Client: How does a binder cover a patch of exposed hydrophobic side chains while also accommodating the polar and charged groups around it? That is the problem at this site on the molybdopterin synthase sulfur carrier subunit from Halieaceae.

The target sequence is: MIKVLFFGQVRELLGCDEKRIPFDSASADLDGLQAVLCADGGDAWREVLQQENMIRAVNQEVASGNPPLTDGDEVAFFPPVTGG

The starting design, an 89-residue helical minibinder, is: GPEEEAARIRFYTDAFLRVMHYYAKHYGIDAEALNASRERIFEEARRLARVIPNPADVQAEAVRRVVPLSPRAQRGLRRARELFRLMLQ

Structure prediction before any mutation:
């Protein structure tokens, strides 16, 4: 299982602070995991998670690119803080 | 104006504390102390914003001044500052 955490407006808009996703070939890298989340959640989830400049972390390290995942990994999504 | 600036700083304090909570278990940060200190952190951040230009540095310093942090928790504070800087870009 992969544990997925959602923060900020992502958590608020989706009404979800945590989700568990099976680890398999569809979720074997970060982009795949994100695609599984969007497929499960539909248009509302795609609209939120596919925003530009979404910050993604794997095991508390900010990810650059599309790292592979392993079973038991923790993934977190942080939206950019826009404003001022 | 001053009311808009205060609202922006409060928004940043709230957002930064959520990042602190993300790191809390791993770095031994006292989540209840963070919650109890929210207003004090905000007030300190308002004062620091007049002399510290970067908003992530403002929030991190406000937490450091208000909340007692172990050396391990101070490492978590630095990690939270780094993530928050990325969120501001």
């Amino acid at each position: 299982m992969i544990k997925v955490l959602f923060f900020g407006q992502v958590r608020e808009l989706l009404g979800c602070d945590e989700k568990r996703i099976p680890f398999d070939s569809a979720s074997a890298d970060l982009d795949g995991l994100q695609a599984v989340l969007c497929a499960d959640g539909g248009d509302a989830w795609r609209e939120v998670l596919q925003q530009e400049n979404m910050i993604r972390a794997v095991n508390q390290e900010v990810a650059s690119g599309n790292p592979p995942l392993t079973d038991g990994d923790e993934v977190a999504f942080f939206p950019p803080v826009t404003g001022g | 104006g001053p009311e808009e600036e205060a609202a922006r700083i409060r928004f940043y304090t709230d957002a930064f504390l959520r990042v602190m909570h993300y790191y809390a278990k791993h770095y031994g940060i006292d989540a209840e102390a963070l919650n109890a200190s929210r207003e004090r952190i905000f007030e300190e951040a308002r004062r620091l914003a007049r002399v510290i230009p970067n908003p992530a540095d403002v929030q991190a310093e406000a937490v450091r001044r208000v909340v007692p942090l172990s050396p391990r928790a101070q490492r978590g504070l630095r990690r939270a500052r780094e993530l928050f800087r990325l969120m501001l870009q």

Consultant: Burying nonpolar surface generally helps, while burying a polar group without a partner carries a cost. Here the binder's first and fourth helices lie against target strands and loops that present both kinds, including Phe7, Ile55, Phe78 and Val81 alongside Arg11, Gln60 and Glu61. Every structure and outcome we discuss is computed, with none measured in an experiment.

Client: The first step is Met87Arg. In the binder's fourth helix, Met87 rests against target Phe78 and Val81, and its backbone hydrogen-bonds to that of Val81. What happens?

Consultant: The modelled interaction gets weaker, and the binder can no longer be placed reliably. A charged guanidinium group probably suits these nonpolar neighbours poorly. The starting design stays.

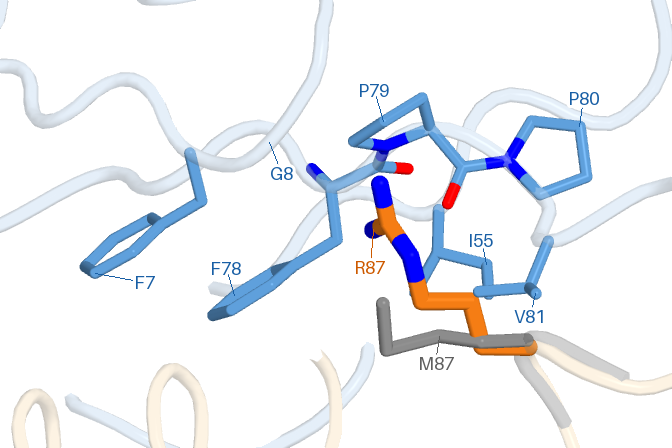
Met87Arg is laid onto the earlier pose near target Phe78 and Val81, with the old side chain gray, the new one orange and target residues blue. In every panel, a dashed line is a polar contact in that particular model; the text counts only contacts that most of the models share.

Client: What about Phe11Leu with Arg79Lys? Phe11, in the first helix, touches target Val81. Arg79, in the fourth, forms a salt bridge with target Glu61 and a hydrogen bond to the Gln60 backbone.

Consultant: This is a better predicted binder, and both mutations carry forward. Leu11 only grazes Val81, while Lys79 keeps the salt bridge but loses the hydrogen bond. Those contacts don't explain the gain, and neither mutation can be credited alone.

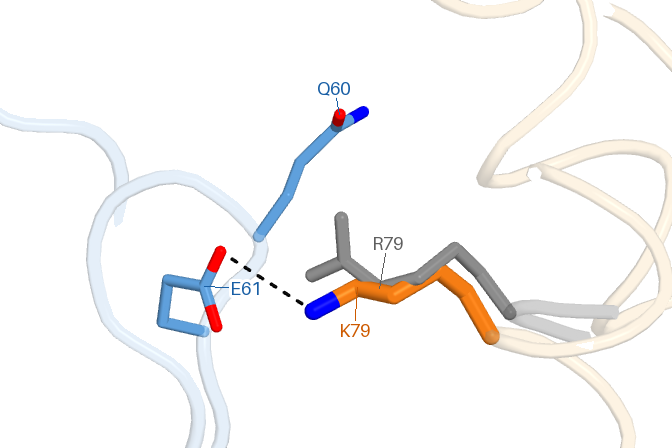
Arg79Lys is shown beside target Gln60 and Glu61.

Client: Next come Leu83Phe and Phe84Tyr in the fourth helix. Leu83 sits against target Ile55 and Phe78, while Phe84 just brushes Val81.

Consultant: The pair is expected to reduce affinity sharply and is dropped. No dependable binding arrangement emerges. A larger ring at 83 might crowd the interface, or the hydroxyl at 84 might lack a partner, but their effects can't be separated here.

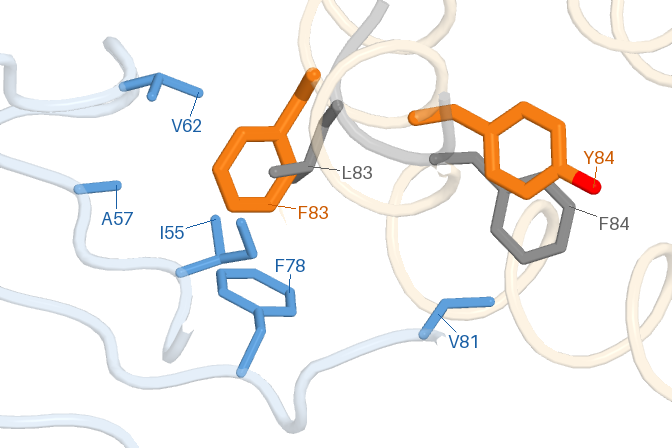
Leu83Phe and Phe84Tyr are shown with target Ile55, Phe78 and Val81.

Client: And Met87Phe with Gln89Ser? Met87 still lies on target Phe78 and Val81, and Gln89, in the binder's tail, hardly reaches target Asn53.

Consultant: The modelled interaction gets much weaker, so neither is kept. The binder's placement becomes uncertain. A rigid phenyl ring may fit less well than flexible methionine, although the serine could also contribute.

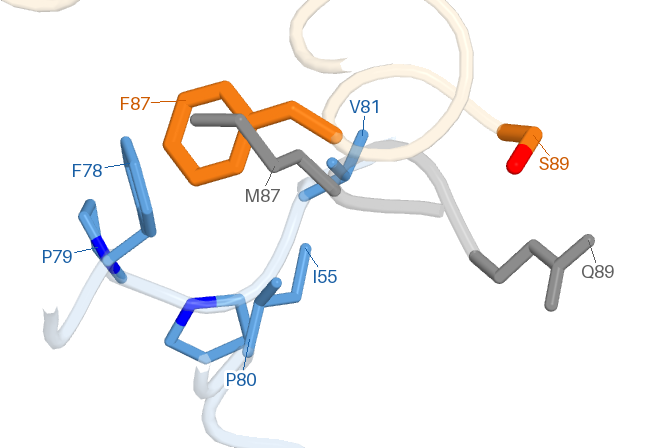
Met87Phe and Gln89Ser are shown with target Ile55, Phe78 and Val81.

Client: What does Met87Trp do on its own, at that same contact with target Phe78 and Val81?

Consultant: Predicted affinity is about the same. Tryptophan keeps both neighbours, extends to target Phe7, Gly8 and Ile55, and hydrogen-bonds to the Pro79 backbone, while the backbone bond to Val81 disappears. There seems to be room for a large, mostly nonpolar side chain, yet broader contact brings no clear gain. Met87 stays.

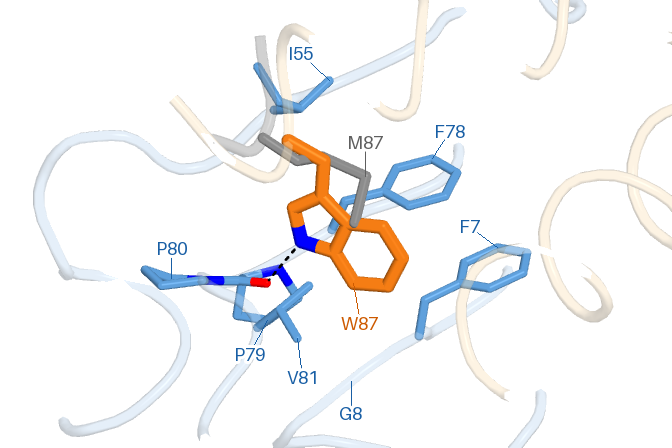
Met87Trp is shown among target Phe7, Gly8, Ile55, Phe78, Pro79 and Val81.

Client: The next step pairs Met87Ala with Leu88Lys. Both original residues touch target Val81, and the methionine also covers Phe78.

Consultant: That is a far poorer predicted binder, with no trustworthy docked structure, and it is set aside. Alanine removes most of a hydrophobic side chain, while lysine puts a charge near the target's valine. Either or both could be responsible.

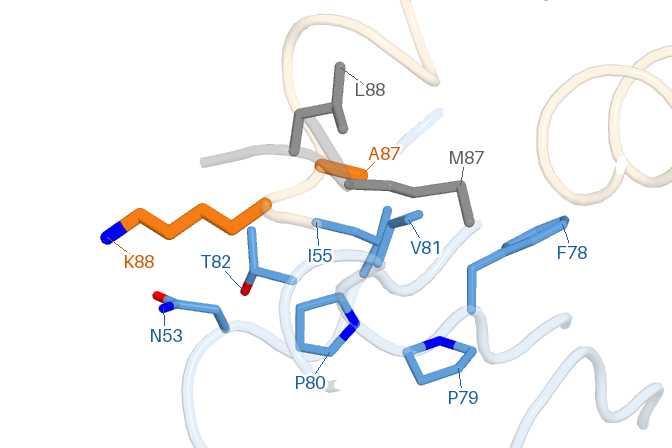
Met87Ala and Leu88Lys are laid onto the earlier pose near target Phe78 and Val81.

Client: Over in the first helix, His26 makes only glancing contact with target Gln60. How does His26Arg fare?

Consultant: The modelled interaction gets much stronger, making this the best design so far. Arg26 lies along Gln60, hydrogen-bonds to the backbone of target Asn59 and forms a salt bridge with Glu61. Its reach and charged, hydrogen-donating tip seem well matched to this polar loop. Elsewhere, binder Arg18 loses a salt bridge with target Glu12, apparently an affordable loss.

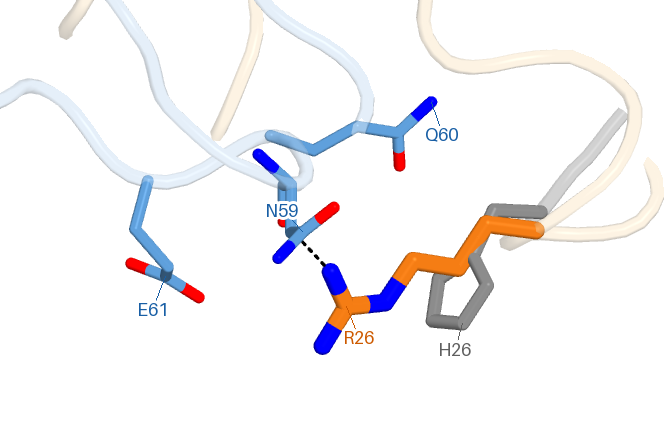
His26Arg is shown beside target Asn59, Gln60 and Glu61.

Client: Then Arg26Lys comes with Gln89Glu. Arg26 has those contacts with the target loop, while Gln89 now has no consistent partner.

Consultant: Together they are expected to reduce affinity greatly, so both are discarded. Lys26 retains the contact with Gln60 and the salt bridge with Glu61, but loses the bond to the Asn59 backbone. That suggests positive charge alone may not replace arginine, though the new negative charge at 89 could share the blame.

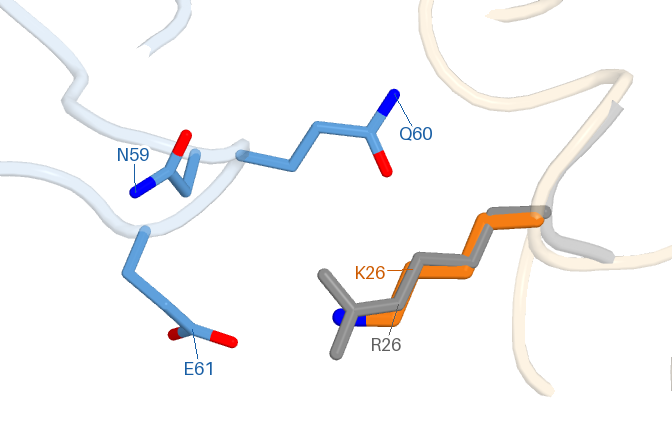
Arg26Lys is shown with target Asn59, Gln60 and Glu61.

Client: What of Leu88Ile, where the fourth helix meets target Val81?

Consultant: The modelled interaction is essentially unchanged. Isoleucine rests on the same valine, so this contact seems to tolerate either branching pattern. Leu88 is retained.

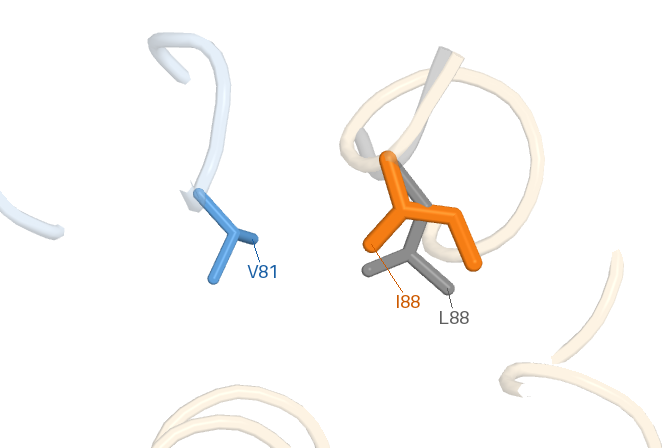
Leu88Ile is shown next to target Val81.

Client: Now take Leu86Phe with Met87Ser. In the fourth helix, Leu86 contacts target Ile55 and Val62, beside the methionine on Phe78 and Val81.

Consultant: This variant is a much poorer predicted binder and goes no further. Its position on the target is unresolved. Small, polar serine may leave hydrophobic surface uncovered, and phenylalanine may fit the leucine's space badly, but neither effect is isolated.

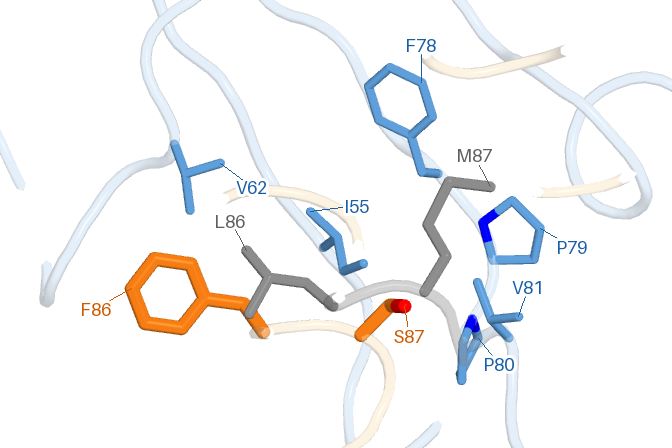
Leu86Phe and Met87Ser are shown with target Ile55, Val62, Phe78 and Val81.

Client: Binder Val19, in the first helix, only skims target Phe78. What follows from Val19Arg?

Consultant: The modelled interaction gets far weaker, leaving no reliable picture of the complex. A long, charged side chain is probably hard to accommodate facing that aromatic surface. Even a lightly contacting position can restrict what fits, and Val19 stays.

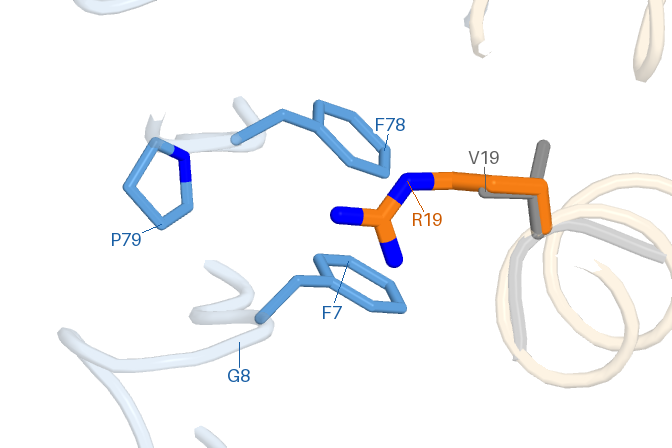
Val19Arg is laid onto the earlier pose near target Phe7, Gly8, Phe78 and Pro79.

Client: Its neighbour, binder Arg18, sits close to target Arg11, which is also positive. What about Arg18Glu?

Consultant: That mutation is expected to enhance affinity, and it joins the best design so far. Glu18 forms a salt bridge with Arg11, leans on target Phe7 and hydrogen-bonds to the Gly8 backbone. Binder Val19 also settles against target Phe78. Turning repulsion into attraction is the likely explanation.

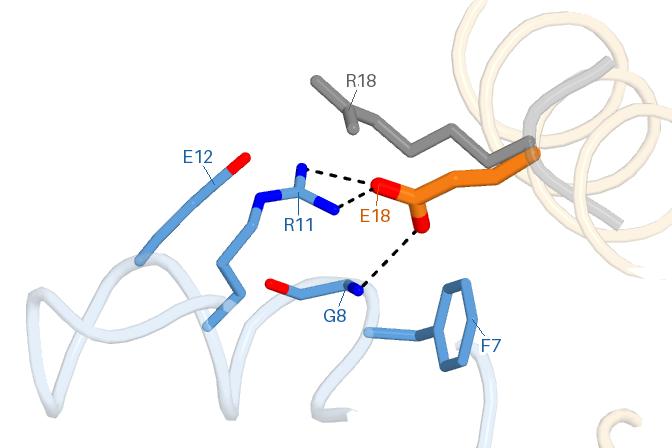
Arg18Glu is shown with target Phe7, Gly8, Arg11 and Glu12.

Client: Next is Tyr22Leu. From the first helix, Tyr22 contacts target Leu5, Phe7, Gln60, Ala76 and Phe78, and shares a hydrogen bond involving backbone with Gln60.

Consultant: The result is a far poorer predicted binder that cannot be positioned with confidence. Leucine is hydrophobic too, but probably cannot span the surface covered by the broad tyrosine ring, and it has no polar tip. Tyr22 remains.

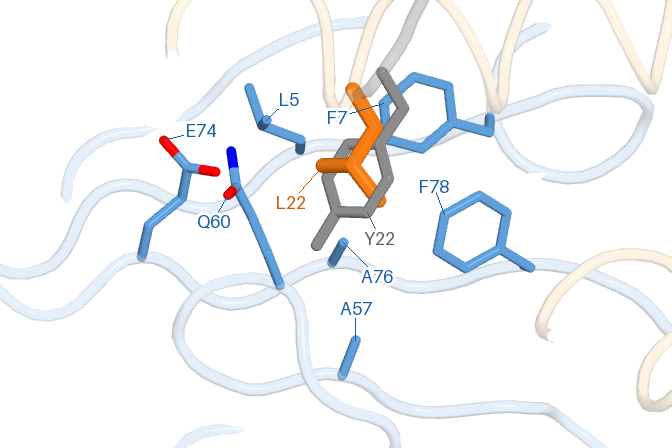
Tyr22Leu is shown among target Leu5, Phe7, Gln60, Ala76 and Phe78.

Client: How does Leu83Phe do alone, replacing the leucine against target Ile55 and Phe78?

Consultant: The modelled interaction gets weaker, so Leu83 is kept. The ring retains both partners and adds target Ala57 and Val62, while binder Tyr23 gains a hydrogen bond to the target's Gln60 backbone. These contacts don't account for the loss, though a strained fit is possible. The earlier pairing with Phe84Tyr has a different background, so it can't reveal that tyrosine's share.

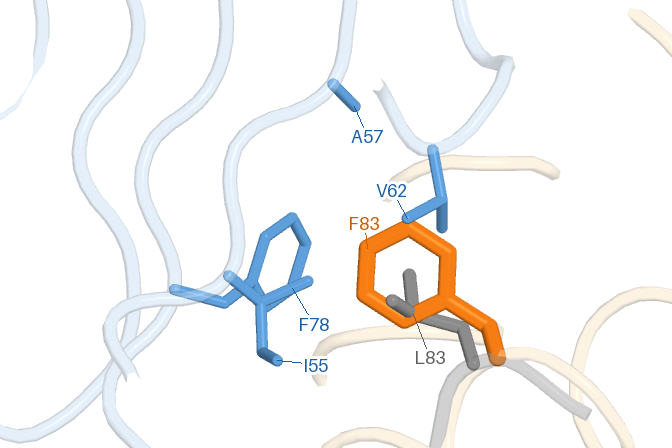
Leu83Phe is shown with target Ile55, Ala57, Val62 and Phe78.

Client: And Arg26Val with Leu86His? Arg26 engages target Asn59, Gln60 and Glu61, while Leu86 covers target Ile55 and Val62.

Consultant: The combination is expected to reduce affinity and is not adopted. Val26 still touches Gln60 but loses the hydrogen bond and salt bridge, and His86 keeps the leucine's neighbours. Binder Tyr22 and Tyr23 gain hydrogen bonds to the Gln60 backbone, and binder Leu83 reaches Val62. Those additions presumably fail to offset the lost arginine, the more polar residue at 86, or both.

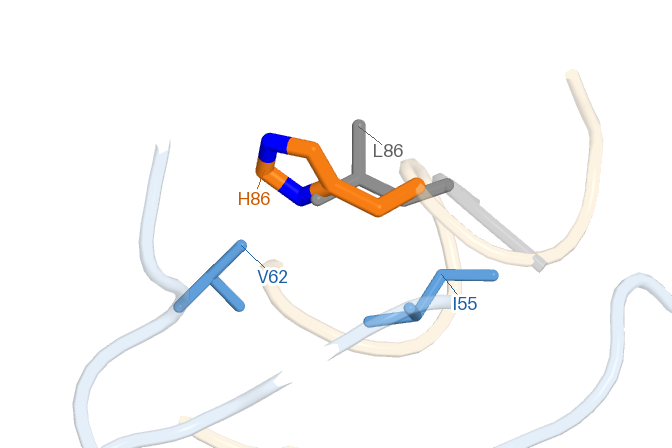
Leu86His is shown beside target Ile55 and Val62.

Client: What happens with Val19Leu and Lys79Ser? Val19 now rests on target Phe78, and Lys79 pairs with target Glu61.

Consultant: Expected affinity hardly moves, so the best design so far stands. Leu19 maintains the Phe78 contact, Ser79 has no lasting partner, and binder Leu11 loses its contact with target Val81. The salt bridge from 79 may be dispensable, perhaps because binder Arg26 also pairs with Glu61, although the mutations could be cancelling each other.

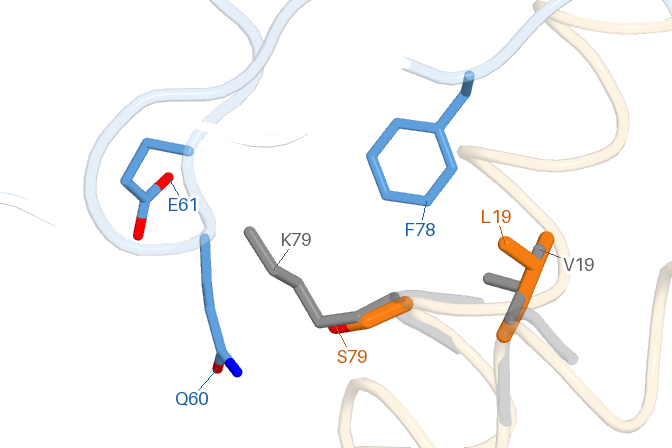
Val19Leu and Lys79Ser are shown with target Gln60, Glu61 and Phe78.

Client: Which design comes out best overall?

Consultant: The one carrying Phe11Leu, Arg18Glu, His26Arg and Arg79Lys, a far better predicted binder than the start.

Its sequence is: GPEEEAARIRLYTDAFLEVMHYYAKRYGIDAEALNASRERIFEEARRLARVIPNPADVQAEAVRRVVPLSPRAQRGLRKARELFRLMLQ

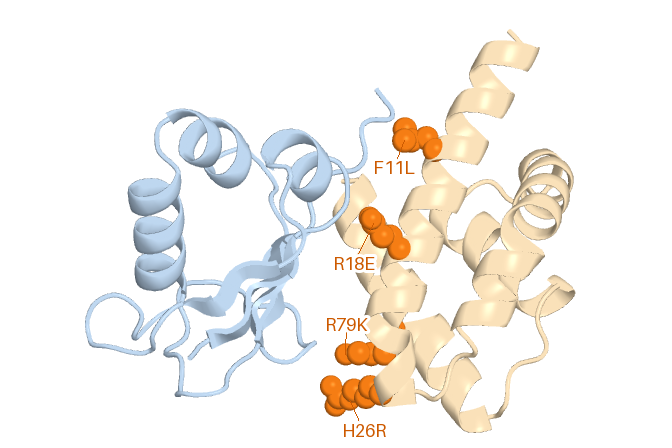
The final complex shows the target in pale blue and the binder in pale orange, with side chains that differ from the start as orange spheres.

Client: So what does this target want from a binder?

Consultant: The predictions favor a well-fitted hydrophobic centre with complementary charges at its edges. Centrally, that means the broad ring of binder Tyr22 over target Phe7 and Phe78, and an aliphatic residue at binder position 19. Binder Leu83 and Leu86 cover target Ile55, while methionine at 87, or comparably tryptophan, covers target Phe78 and Val81. Binder Leu11, Tyr12 and Phe84 also gather around that valine.

At the edges, they favor arginine at 26 for the target loop from Asn59 to Glu61, and glutamate at 18 opposite target Arg11. Binder position 79 appears more forgiving, and 88 accepts leucine or isoleucine.

They disfavor arginine at 18, 19 or 87, leucine at 22 and phenylalanine at 83. Small residues or phenylalanine at 87, and lysine or valine at 26, also look risky, although that evidence comes only from paired mutations.